Engineer: The target is a bacterial response regulator, with this sequence: MVVLVINEDFLLRKLVCTFFEMNGYKVVEARSYAEGYMRANAYKPQALVIDNILDSVSCLATCKKIQSLPNMETAEFVIFTNYENELLDTSSIKLKGTLTKPYILSKLREYFPPLNREYPPDTSYYIH

The starting minibinder is: NKIEELFKELKKFIQFVIKAVLEDVESTGDEKEKKKIIELGIMLVILGTFLALKEYNKIIKEEQ

The two are predicted to dock like this:
Amino acid sequence: MVVLVINEDFLLRKLVCTFFEMNGYKVVEARSYAEGYMRANAYKPQALVIDNILDSVSCLATCKKIQSLPNMETAEFVIFTNYENELLDTSSIKLKGTLTKPYILSKLREYFPPLNREYPPDTSYYIH
Amino acid sequence: NKIEELFKELKKFIQFVIKAVLEDVESTGDEKEKKKIIELGIMLVILGTFLALKEYNKIIKEEQ
């Protein structure tokens, strides 16, 4: 499962990407909406974690463009915001949820469960 | 210089993860969820450190 992370903040982006790598997701990074759009077209991610606002520009236009790409109609968006009241109308995109301090780690766990179950069953985890 | 920058960024990452853990745990009332959040933070630090050490070895090899 491929996830695209669009965030300008190096430390937050590194935390989120390290989380995905640890839990069996394939992660692609972007530091701007323009880079994010290009990588969404190239990698066809099933989910995105995207900054609500970069350089005073809302993520919504970029989200709509990404959803319009071939094979991206079912992609889910997780929006990172500092404050819930800064969210614009998200009715036009497939929103999975938001990441807001202080719940970054707990919300990541909630939205993105470990994918280790997708490997062939390890017989050791069945009854021995 | 590259090595100094690498370890400076690792320290910042560890501090950032610890802060994120503490803030989430402080806002959580369930002791089982607190433990899971702490364990996640520990694993993030371990993996982040491992990745930094791999980059260190790569830099040393390239400088030779």

Analyst: Every structure and effect here comes from a computed prediction of the interface, not from measurement.

Engineer: What do F13→M and F16→L in the binder's first helix do, with L47→E in its second?

Analyst: The modelled interaction gets much weaker. The phenylalanines originally cover the target's L11, L12, K14, L15 and T18, while L47 meets target T18 and M22. The variant cannot be placed reliably, perhaps because it shrinks two hydrophobic side chains and charges a third.

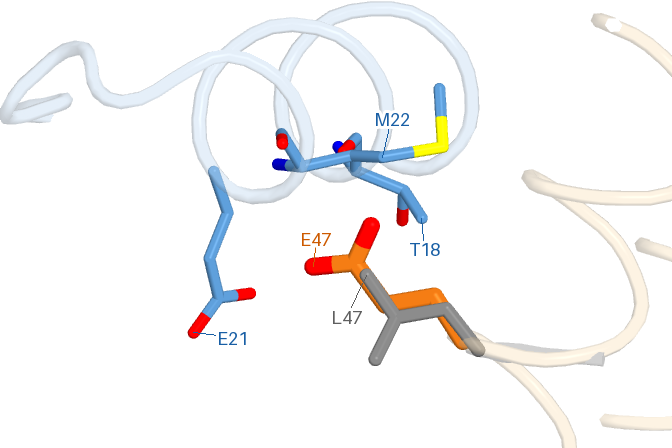
L47→E is overlaid on the earlier pose near target T18, E21 and M22, with the old side chain gray, the new one orange and target residues blue. Throughout, dashed lines are the polar contacts of just the one model drawn; a bond that most other predictions lack is treated as absent in the text.

Engineer: How about S27→A in the first helix, with L47→Y and G48→K?

Analyst: This is a better predicted binder and becomes the running best. Y47 keeps target T18 and M22 and adds E21 and Y126, which binder F50 now also meets. Contacts at 27 and 48 hardly change, and a few elsewhere are lost. The ring's reach is a plausible cause, though it is not isolated.

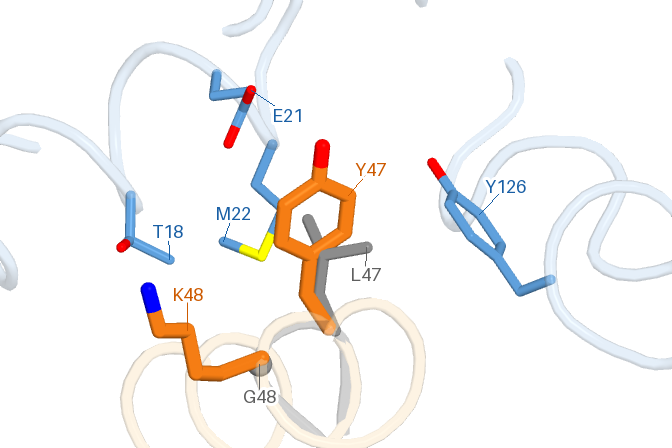
L47→Y and G48→K appear in the new pose with target T18, E21, M22 and Y126.

Engineer: What about A27→I, T28→F in the loop and L44→Y in the second helix?

Analyst: They are predicted to impair binding severely, leaving no dependable pose. L44 normally nestles against target T18, F19 and M22, where tyrosine may be too bulky. The other two could crowd target Y103.

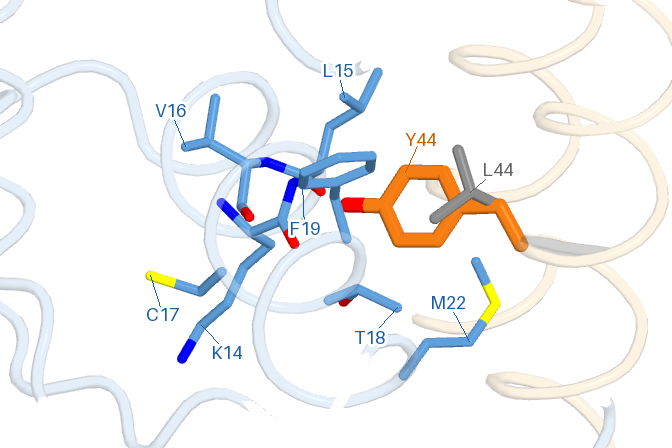
L44→Y is overlaid on the earlier pose beside target L15, T18, F19 and M22.

Engineer: And V17→F in the first helix, with E33→Y and L40→F in the second?

Analyst: That design is a far poorer predicted binder, and its placement is uncertain. Tyrosine cannot keep E33's salt bridge to target R109. The phenylalanines may also overfill the spaces where V17 meets target L15 and L40 meets target F19 and L105.

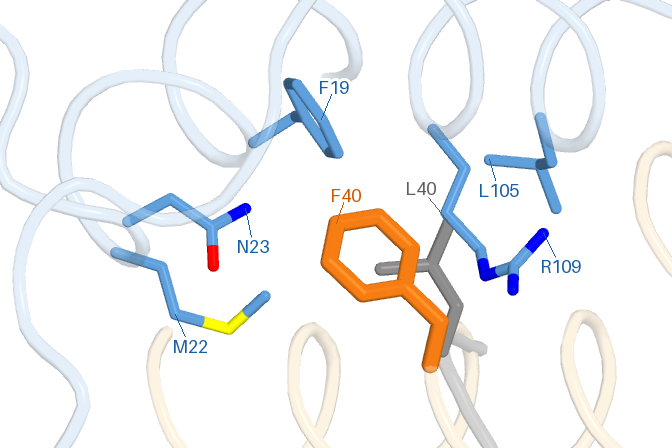
L40→F is set on the earlier pose near target F19, M22, L105 and R109.

Engineer: What follows from F16→I, L44→K and K48→F?

Analyst: The modelled interaction becomes much weaker, with no trustworthy arrangement. Lysine would put a charge against target F19 and M22, and isoleucine probably covers the target's three leucines less well than F16.

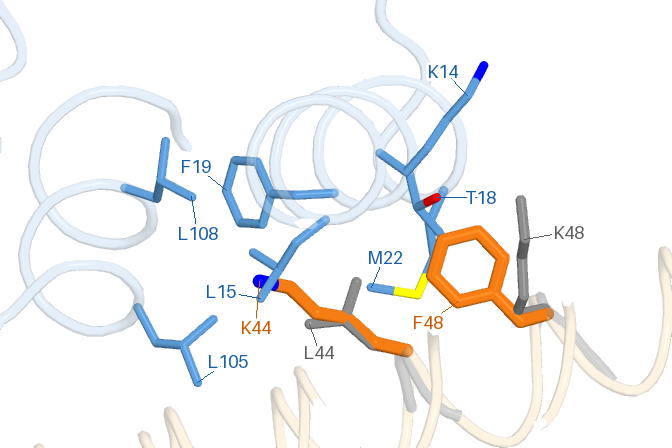
L44→K and K48→F are overlaid on the earlier pose by target T18, F19 and M22.

Engineer: How do F13→R, F16→L and E33→Q fare?

Analyst: Predicted binding is greatly impaired, and no clear pose emerges. Both rings over target L15 are removed, along with the charge that pairs with target R109. Any of these losses could contribute.

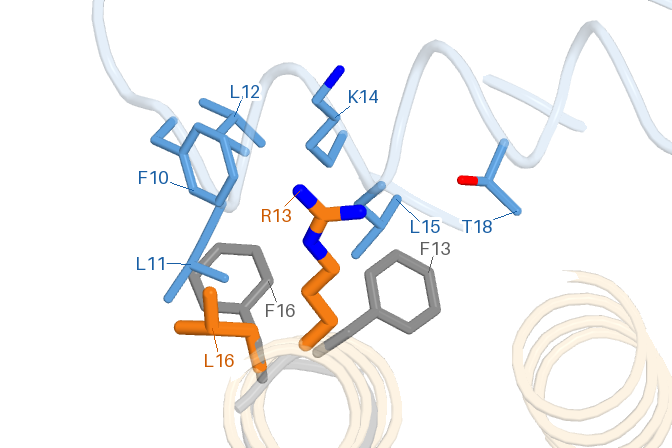
F13→R and F16→L are set on the earlier pose with target L11, L12, K14, L15 and T18.

Engineer: Take E33→Y, Y47→L and N57→L, all in the second helix.

Analyst: The result is a much poorer predicted binder. The pose shifts: residue 33 trades target R109 for M22 and R117, and residue 47 leaves its patch for target L11. Residue 57 stays clear of the target. The salt bridge and Y47 may therefore help position the helix.

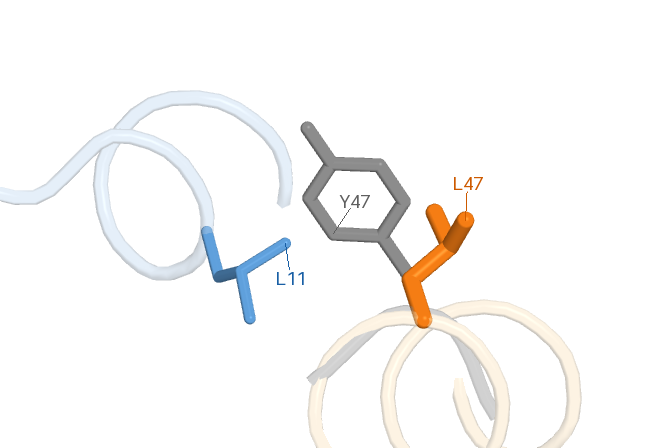
Y47→L appears in the new pose beside target L11.

Engineer: What happens with L44→R, Y47→K and N57→S?

Analyst: The modelled interaction weakens sharply, and the binder finds no convincing position. Two side chains that lie against target T18 and M22 become positively charged, and burying them is probably costly.

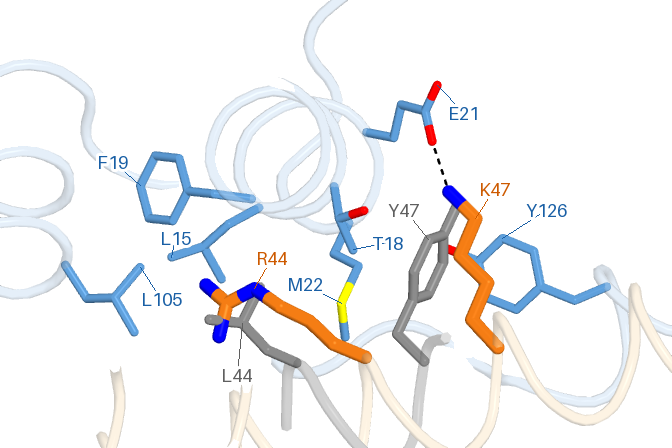
L44→R and Y47→K are shown with target T18, F19, E21, M22 and Y126.

Engineer: And F13→Y and A20→P in the first helix, plus L44→S?

Analyst: These are expected to impair binding greatly. Y13 loses target T18, and the small, polar S44 retains only target M22. Residue 20 moves from target L105 to L15, and as a proline it may distort its helix.

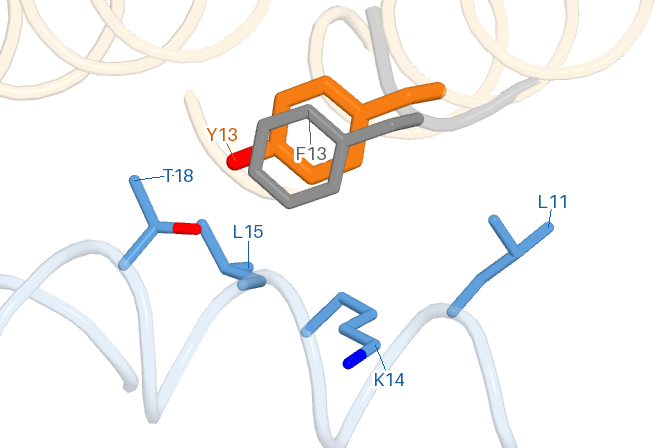
F13→Y is shown with target L11, K14, L15 and T18.

Engineer: What do A20→L, E33→L and Y47→D give?

Analyst: A far poorer predicted binder, despite new contacts. L20 adds target L15 and I104, and D47 hydrogen-bonds to target Y126. However, the salt bridge disappears and binder K19 approaches the like-charged target K101. Aspartate may also be unwelcome near target E21.

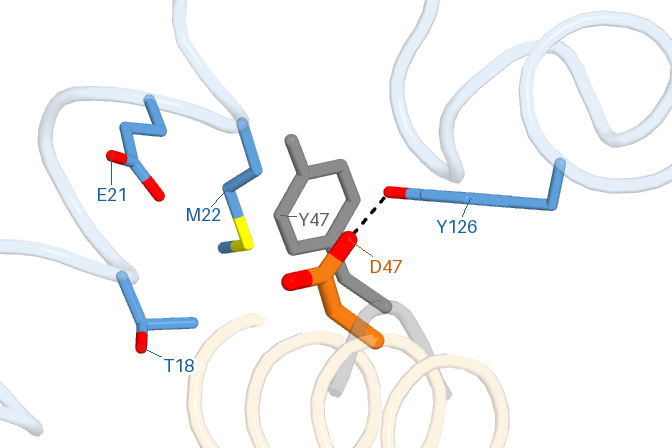
Y47→D is shown with target T18, E21, M22 and Y126.

Engineer: How about D24→E in the first helix, with A27→E and E33→D?

Analyst: The modelled interaction gets far weaker, with no reliable pose. D24 normally hydrogen-bonds to the backbone of target L105 and S106, and to the serine's side chain. A second acid at 27, against target P102 and Y103, may disturb that site, while D33 may fall short of target R109.

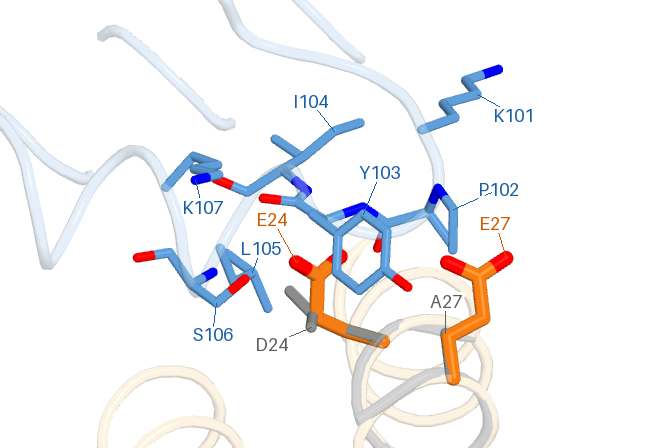
D24→E and A27→E are overlaid on the earlier pose along target K101 through K107.

Engineer: What of K12→R in the first helix, E33→N and N57→P?

Analyst: They are predicted to impair binding. R12 only grazes target F10 and L11, N33 gives up the salt bridge, and binder V17 loses target L15. A new backbone hydrogen bond from A27 to target Y103 apparently does not compensate.

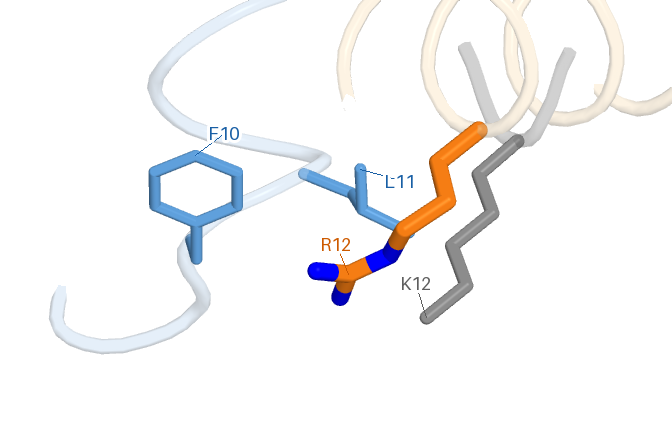
K12→R is shown near target F10 and L11.

Engineer: And D24→E, with K36→E and F50→L in the second helix?

Analyst: The modelled interaction gets stronger, making this the running best. The longer E24 keeps aspartate's hydrogen bonds and adds one to the backbone of target I104, while A27's backbone bonds to target Y103. Replacing K36 removes a positive charge beside target R109, and L50 still meets target Y126. Both the added bonds and the reduced repulsion could help. Evidently E24 can be accommodated, which points to its companions in the earlier design.

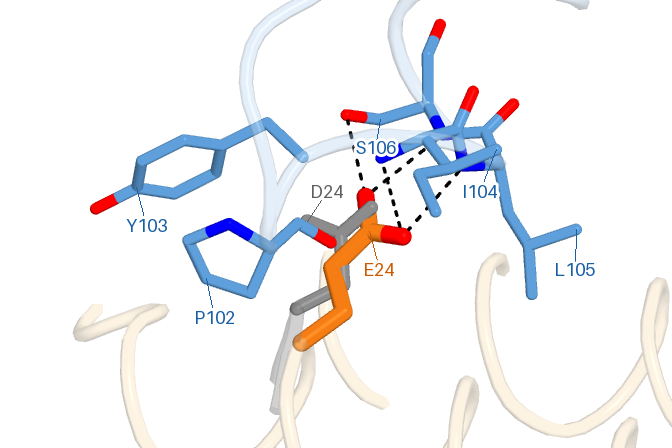
D24→E is shown with target P102, Y103, I104, L105 and S106.

Engineer: From there, what do F13→M, V21→Y in the first helix and T28→S do?

Analyst: They make a much poorer predicted binder. M13 misses target T18, Y21 merely brushes target L105 as valine does, and S28 loses a faint contact with target Y103. Methionine may be a poor substitute for the broad ring.

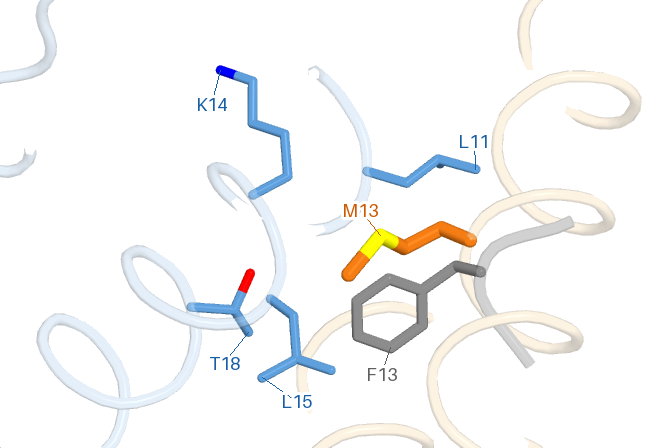
F13→M is shown with target L11, K14, L15 and T18.

Engineer: How does the design with A20→G, L40→F and K54→N compare?

Analyst: Its modelled interaction is far weaker. F40 adds target M22 and R109, but binder I37 loses target L105 and binder L44 loses target L15. Farther along that helix, N54 drops a slight contact with target Y126. The ring may wedge its neighbours away, and glycine may destabilize the first helix.

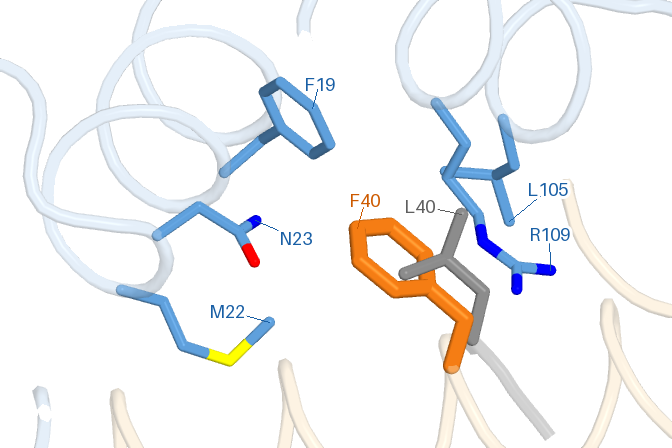
L40→F is shown with target F19, M22, L105 and R109.

Engineer: What about V21→A and E23→R in the first helix, with L51→Q in the second?

Analyst: Predicted binding is essentially unchanged, so the running best stays. Residues 21 and 23 still only skim target L105 and P102. Q51 gains a hydrogen bond to target E21, possibly worth little where water competes for it.

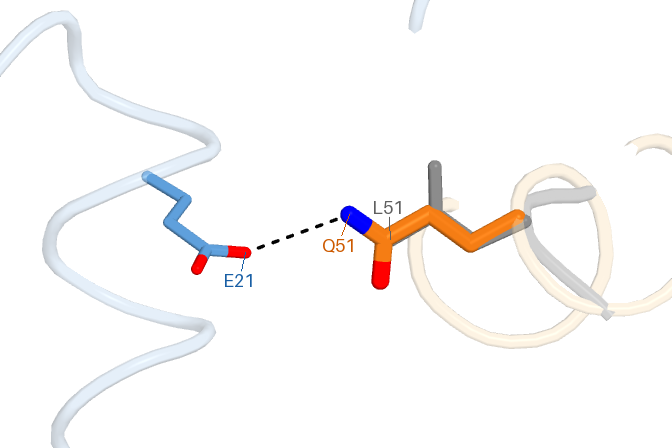
L51→Q is shown beside target E21.

Engineer: And F16→R, V21→I and I37→N?

Analyst: They are predicted to impair binding heavily. R16 forms a salt bridge with target D9 but leaves target L12 and L15, N37 hydrogen-bonds to target R109, and I21 stays peripheral. The pose shifts, taking binder F13 off target K14, L15 and T18. The new polar pairs seem not to repay the disrupted hydrophobic fit.

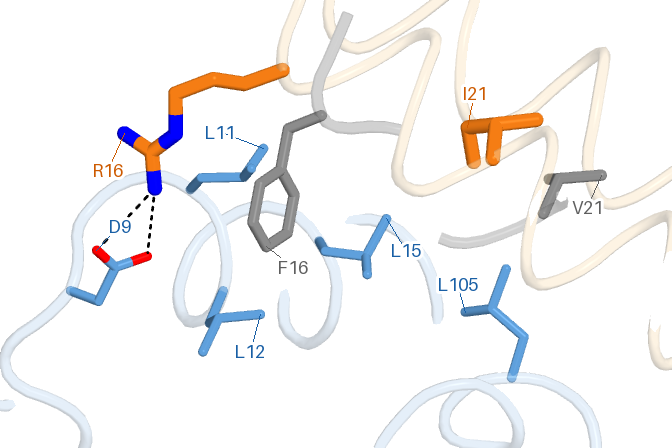
F16→R and V21→I are shown with target D9, L11, L12, L15 and L105.

Engineer: What comes of Y47→F, L50→F and A52→V in the second helix?

Analyst: The modelled interaction stays about level, and these are not carried forward. F47 keeps target E21 and M22 but loses T18, F50 leaves target Y126, and residue 52 remains out of contact. This suggests Y47's hydroxyl and the contact at 50 are dispensable.

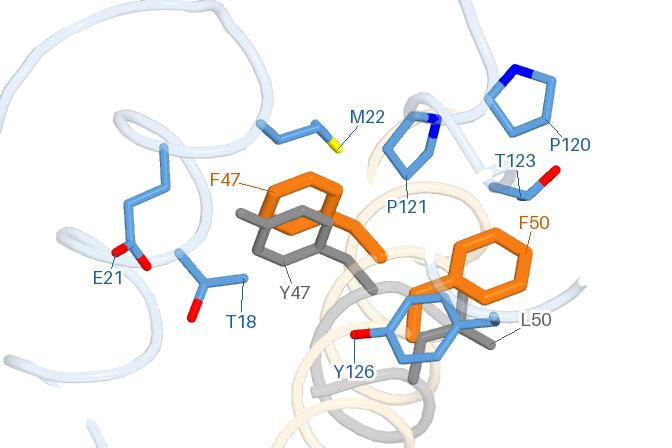
Y47→F and L50→F are shown with target T18, E21, M22 and Y126.

Engineer: Which design is best overall?

Analyst: The one carrying D24→E, S27→A, K36→E, L47→Y, G48→K and F50→L. It is a far better predicted binder than the start, with a confidently modelled interface. Its sequence is: NKIEELFKELKKFIQFVIKAVLEEVEATGDEKEKKEIIELGIMLVIYKTLLALKEYNKIIKEEQ

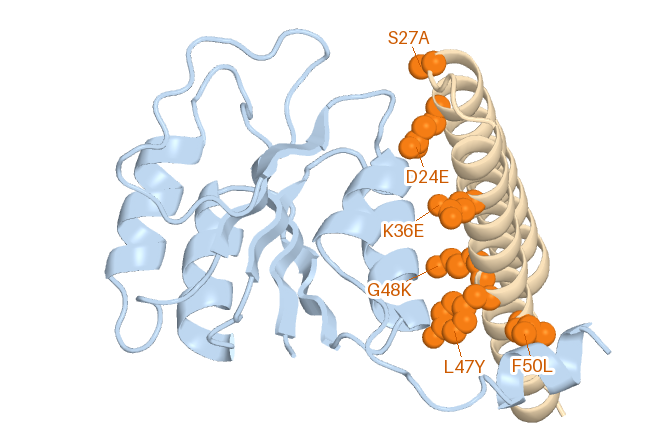
The whole final complex has the target in pale blue, the binder in pale orange and side chains that differ from the start as orange spheres.

Engineer: What does this target want from a binder?

Analyst: The predictions favor a close-fitting hydrophobic face with a polar anchor, although substitutions come in groups, so each preference is an inference. Phenylalanines at binder 13 and 16, supported by V17, cover the target helix from L11 to T18. Aliphatic residues at binder 37, 40, 43 and 44 fit around target F19, M22 and L105, and an aromatic ring at 47 lies against target E21 and M22.

The anchor is an acid at binder 24, glutamate in the best design, bonding to the target backbone from I104 to S106, with a small residue nearby at 27. Near target R109, the predictions favor keeping glutamate at 33 and dropping the positive charge at 36.

They disfavor replacing either phenylalanine, enlarging or charging the leucines at 40 and 44, putting a charge at 47, and introducing proline or glycine into the helices. An extra contact seems to offer little when it displaces that hydrophobic face.